Client: A phenylalanine stands out among the leucines at my site on an HTH tetR-type domain-containing protein from Spirosomataceae.

The target sequence is: MPLIKTNKEEIIDTALNVFRENGYYNTSMSDLAKACGLQKGSFYHYFDSKEKMMSAVLDKVLSTLNAEVFPIADDMSISDRDRLQKLMLSIGEIMLQKSGGCIAANTSLETNGQSVIFRDTLKAIFDGWQNALQKIFSSQYPEGTSKRLAEQTVMEFEGAVMLSQLHSNDQYLKDVFVRTLAKMK

My starting minibinder is: SYDQLSQAERLLHWAVDEVSAYERAVAKRGGPDAERFRELLERARAIKDAGEPGQRRELRALLDEMIRLAQ

Consultant: Every structure and outcome here is a computed view of the interface, not an experimental finding. Swapped residues are the binder's, and their partners the target's. Each variant faces the template, the best design so far.

Client: Loop residue Asp3 has no steady partner. Does p.Asp3Tyr make the association less stable?

Consultant: No, predicted stability is about the same. Tyrosine finds no partner either, so the template stays.

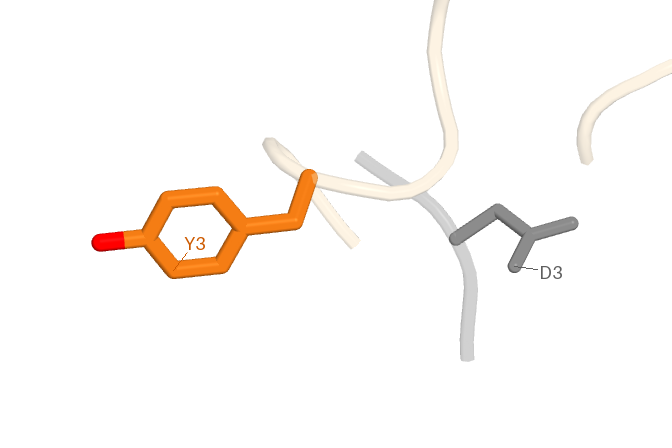
p.Asp3Tyr, old binder overlaid on the new pose, with old side chain gray, new orange and no target residue (otherwise blue) in range. Only one of the repeated predictions is pictured each time, with dashes for its possible hydrogen bonds; the text counts only contacts that most of the models share.

Client: In helix 3, Arg56 salt-bridges Glu93, while terminal Gln71 hydrogen-bonds Asp82. Briefly: p.Arg56Gln + p.Gln71Phe and binding?

Consultant: Predicted to impair it. No reliable pose emerges, perhaps because both polar links suffer.

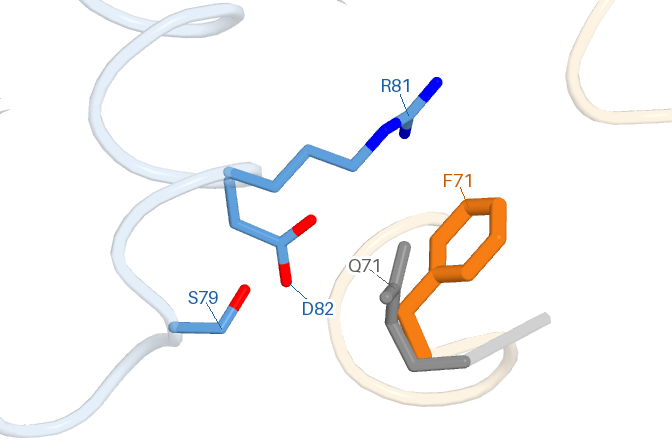
p.Gln71Phe near target Ser79, Arg81 and Asp82.

Client: At those same positions, does binding rise after p.Arg56Lys + p.Gln71Met?

Consultant: No, predicted binding falls, again with an uncertain pose. Keeping the positive charge is not enough, though either swap could be responsible.

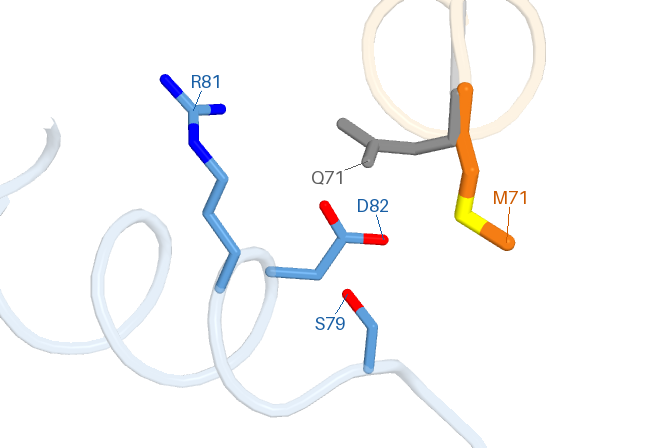
p.Gln71Met, overlaid on the earlier pose, near target Ser79, Arg81 and Asp82.

Client: Gly51, in a loop, lacks steady contacts. Does p.Gly51Ala weaken or strengthen the association?

Consultant: It strengthens the modelled association and enters the template. Alanine has no partner, but binder Gln71 gains Ile78 and Ser79's backbone. A stiffer loop may help indirectly.

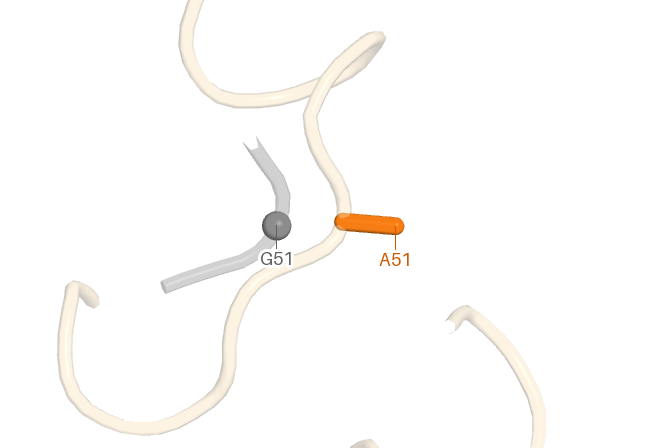
p.Gly51Ala, with no target residue nearby.

Client: Loop residue Ser6 has no partner, and helix 1's Ala8 grazes Gly92, Glu93 and Leu96. Is p.Ser6Pro + p.Ala8Leu destabilizing?

Consultant: Yes, the predicted complex is less stable. Proline stays unpaired and Leu8 meets Glu93, but binder Gln7 loses Leu96 and Leu11 loses Leu89. Helix 1 may shift.

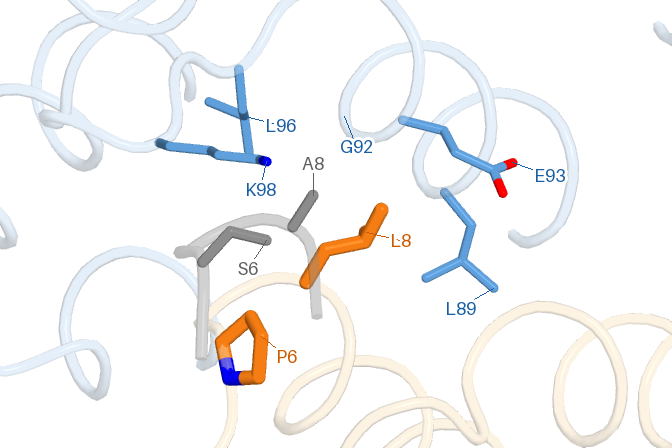
p.Ser6Pro + p.Ala8Leu near target Gly92, Glu93 and Leu96.

Client: Leu12 in helix 1 rests against Glu93, and Ile67 in helix 3 against Asp82 and Lys86. What does p.Leu12Phe + p.Ile67Leu do to binding?

Consultant: It greatly improves predicted binding, and both join the template. Phe12 adds Leu89, Leu67 keeps Asp82, and binder Trp14 gains Asp170 and Leu173. The helices may seat better, but neither swap alone earns the credit.

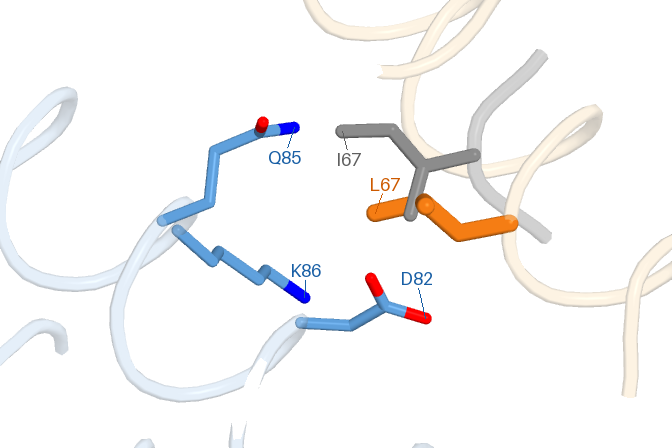
p.Ile67Leu near target Asp82, Gln85 and Lys86.

Client: Phe12 now covers Leu89 and Glu93, and Gln71 contacts Ile78 and Asp82. Determine whether binding rises after p.Phe12Leu + p.Gln71Arg.

Consultant: No, it falls sharply in the prediction. Both new residues only brush the target. Arginine may be too long to replace glutamine's hydrogen bond, despite a charge that suits Asp82.

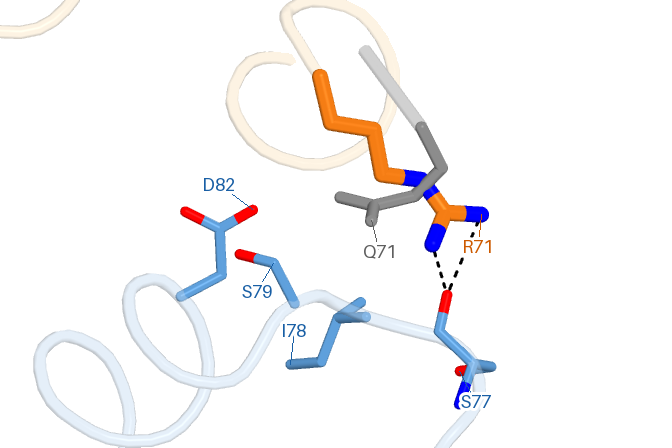
p.Gln71Arg near target Ile78, Ser79 and Asp82.

Client: In helix 1, Arg10 salt-bridges Asp170 and Tyr22 hydrogen-bonds Asp82. Does p.Arg10Leu + p.Tyr22Glu weaken or strengthen the association?

Consultant: Neither, by prediction, so the template stays. Leu10 still touches Asp170, while Glu22 has no partner. Both polar links appear dispensable here.

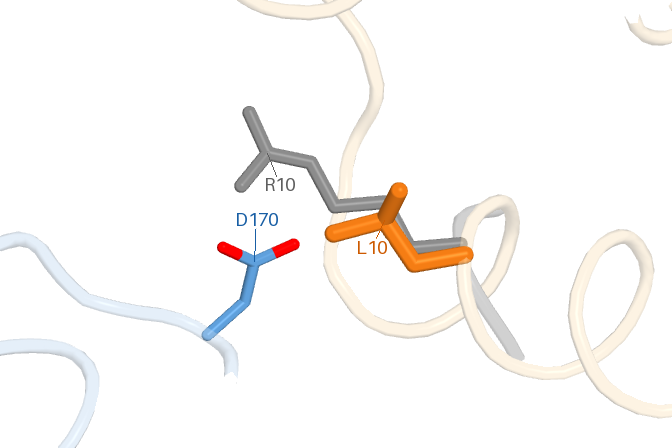
p.Arg10Leu beside target Asp170.

Client: With Arg10 on Asp170 and Phe12 on Leu89 and Glu93, does p.Arg10Lys + p.Phe12Leu make the complex less stable?

Consultant: No, it is predicted to be more stable, and becomes the template. Lys10 keeps the salt bridge and Leu12 keeps Leu89. Binder Arg60 gains Leu89 and Leu67 gains Lys86, suggesting helix 3 settles closer.

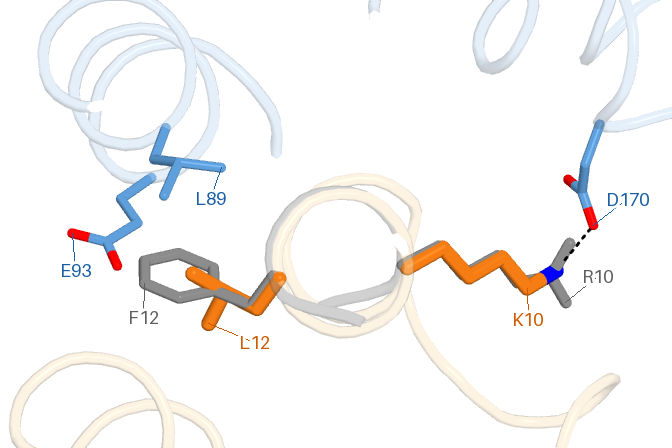
p.Arg10Lys + p.Phe12Leu near target Leu89, Glu93 and Asp170.

Client: Helix 1's Gln7 touches Leu173. Helix 3's Arg60 lies against Leu89, hydrogen-bonds Ser90 and salt-bridges Glu93. Briefly: p.Gln7Asn + p.Arg60Tyr?

Consultant: Expected binding is impaired. Asn7 retains Leu173, and Tyr60 retains Leu89 and Ser90. The lost Glu93 bridge is a plausible cause, though not isolated.

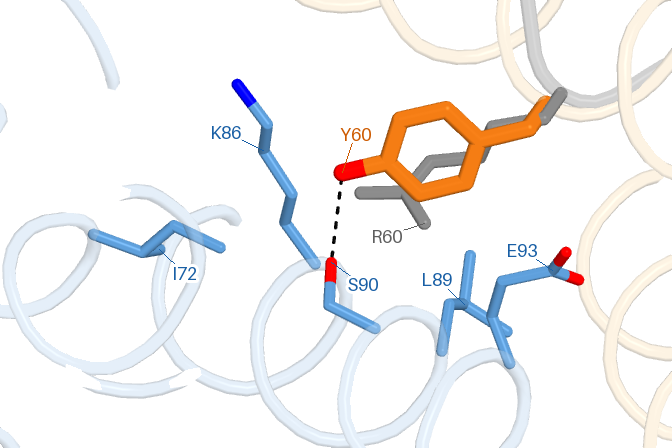
p.Arg60Tyr near target Lys86, Leu89, Ser90 and Glu93.

Client: Leu12 sits against Leu89. Does binding rise after p.Leu12Val?

Consultant: No, computed binding falls. Valine hardly reaches Leu89, probably being too short.

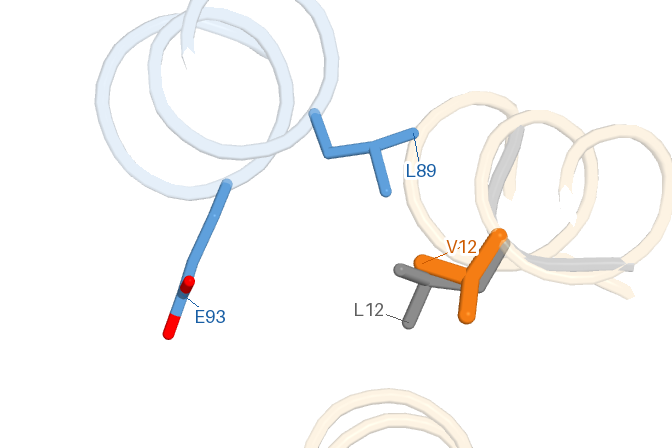
p.Leu12Val near target Leu89 and Glu93.

Client: At that same contact, does p.Leu12Phe weaken or strengthen the association?

Consultant: It weakens the predicted association. The ring touches Leu89, but binder Arg60 loses Leu89 and Leu67 loses Lys86, perhaps through crowding. This hints that Leu67 drove the earlier paired gain, although the background differs.

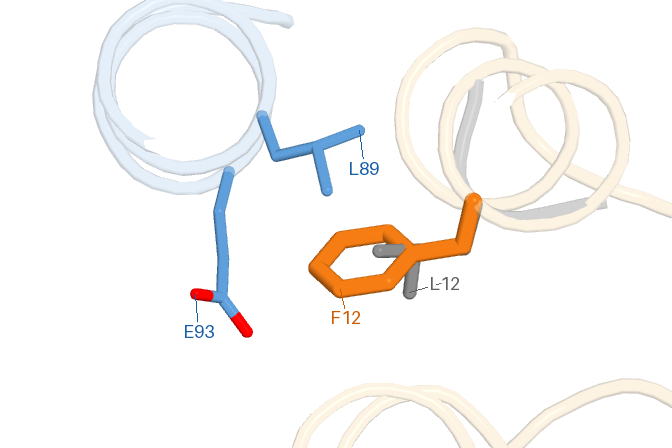
p.Leu12Phe near target Leu89 and Glu93.

Client: Helix 1's Leu11 nestles against Phe157, Leu173 and Phe177. Gln71 touches Ile78 and hydrogen-bonds Ser79 and Asp82. Does p.Leu11Met + p.Gln71His lower stability?

Consultant: No, modelled stability is similar, and the template stays. Met11 adds Met88 and Leu89, while His71 keeps only Ile78. Gain and loss may cancel.

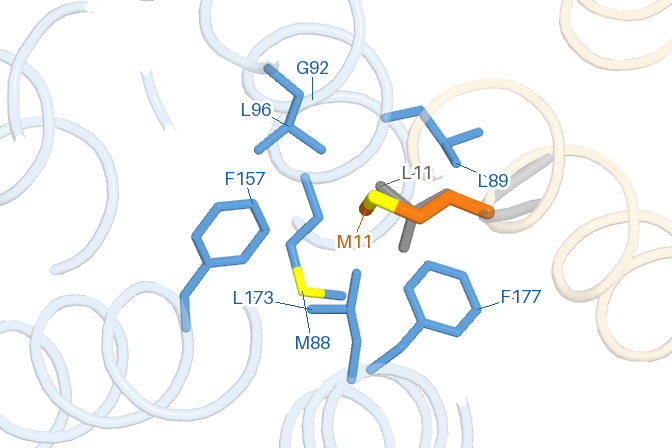
p.Leu11Met near target Met88, Leu89, Phe157, Leu173 and Phe177.

Client: Arg60 spans Leu89, Ser90 and Glu93. How does p.Arg60Gly affect binding?

Consultant: It severely impairs predicted binding. Glycine holds none of those partners and may also loosen helix 3.

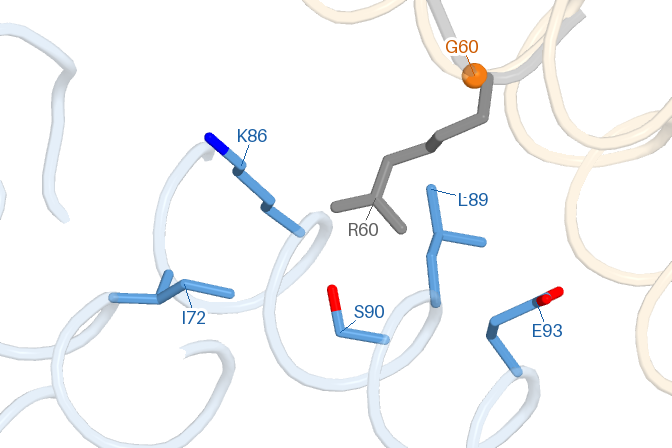
p.Arg60Gly near target Leu89, Ser90 and Glu93.

Client: Ala8 skims Gly92 and Glu93, and Lys10 salt-bridges Asp170. Determine whether binding rises after p.Ala8Arg + p.Lys10Tyr.

Consultant: No, predicted binding plunges. Arg8 contacts Gly92, Glu93 and Leu96 but nears the target's Arg20. Tyr10 touches Asp170 and Lys174 without a bridge. Since losing that bridge was tolerated before, repulsion or bulk seems likelier.

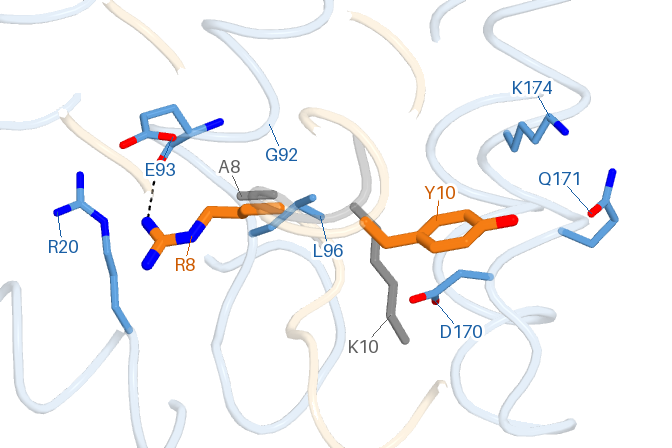
p.Ala8Arg + p.Lys10Tyr near target Arg20, Glu93, Asp170 and Lys174.

Client: Helix 1's Trp14 covers Asp170, Leu173, Lys174 and Phe177, and Tyr22 bonds to Asp82. Does p.Trp14Phe + p.Tyr22Leu weaken or strengthen the association?

Consultant: It weakens it in the model. Phe14 misses Asp170 and Leu22 has no partner. Tyr22 seemed dispensable earlier, so I suspect the smaller ring.

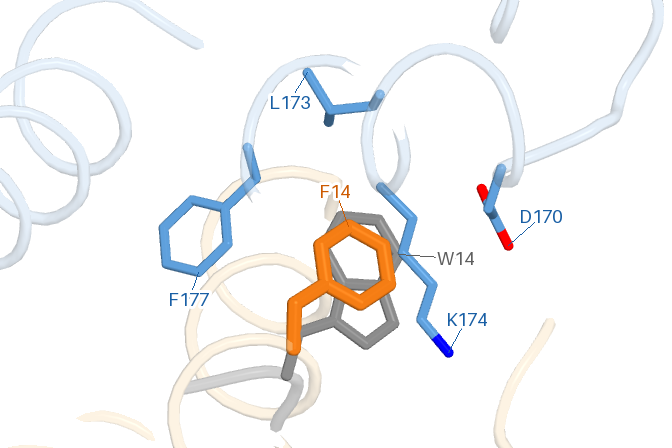
p.Trp14Phe near target Asp170, Leu173, Lys174 and Phe177.

Client: Gln71 hydrogen-bonds Asp82 and Ser79's backbone, beside Ile78. Does p.Gln71Glu destabilize the association?

Consultant: Yes, predicted stability drops. Glutamate keeps Ile78 and Ser79 but probably repels Asp82. Binder Arg56 also loses Glu93.

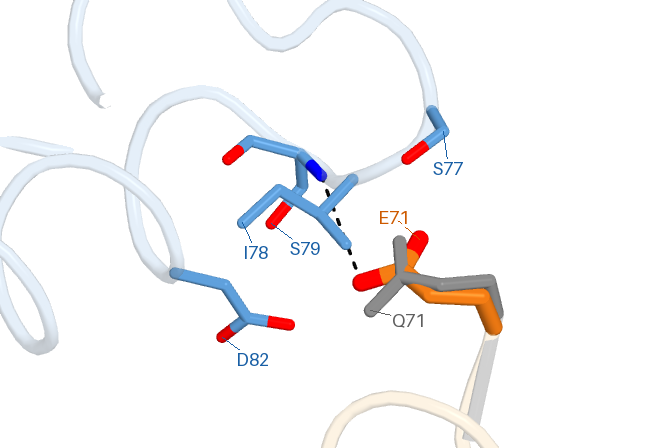
p.Gln71Glu near target Ile78, Ser79 and Asp82.

Client: Leu11 meets Phe157, Leu173 and Phe177. Briefly: p.Leu11Phe and binding?

Consultant: Predicted to impair it greatly. Phenylalanine adds Met88 and Leu89, just as methionine does, so contacts alone cannot explain this. A rigid ring may fit poorly where a flexible chain adapts.

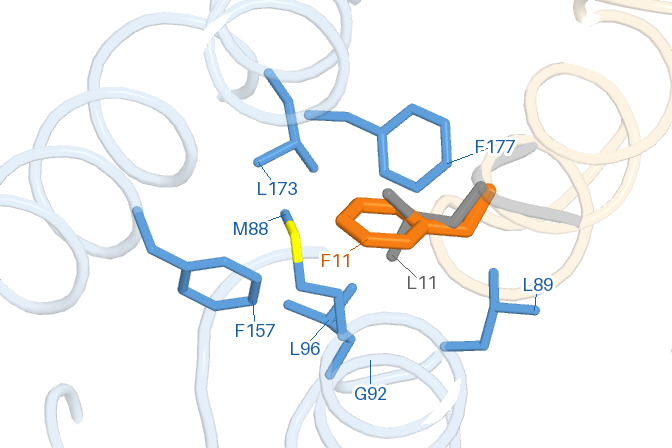
p.Leu11Phe near target Met88, Leu89, Phe157, Leu173 and Phe177.

Client: Which design comes out best?

Consultant: The one carrying p.Arg10Lys + p.Gly51Ala + p.Ile67Leu, with a confident modelled interface and far better predicted binding than the start.

Its sequence is: SYDQLSQAEKLLHWAVDEVSAYERAVAKRGGPDAERFRELLERARAIKDAAEPGQRRELRALLDEMLRLAQ

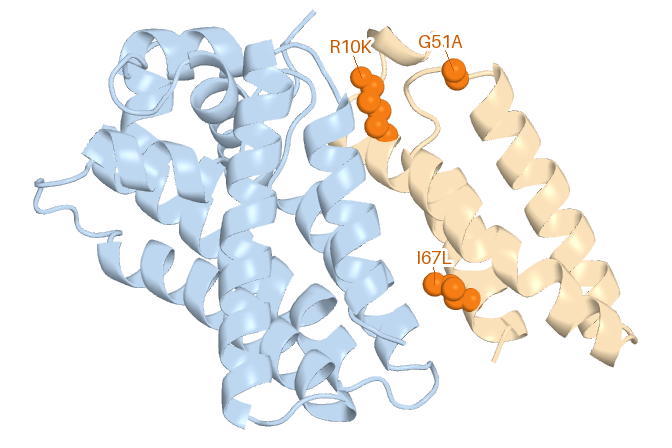
The final complex, target pale blue and binder pale orange, with changed side chains as orange spheres.

Client: What does this target want from a binder?

Consultant: The predictions favor a hydrophobic center on helix 1: leucine or perhaps methionine at 11 against Phe157, Leu173 and Phe177, leucine at 12 against Leu89, and probably tryptophan at 14. Around it, they favor binder Arg60, and likely Arg56, facing Glu93, with Lys10 by Asp170 and Leu67 and neutral Gln71 by Asp82. Alanine suits the loop at 51.

They disfavor phenylalanine at 11, valine or phenylalanine at 12, glycine at 60 and a negative charge at 71. Bulk at 8 is also suspect, though seen only in paired swaps.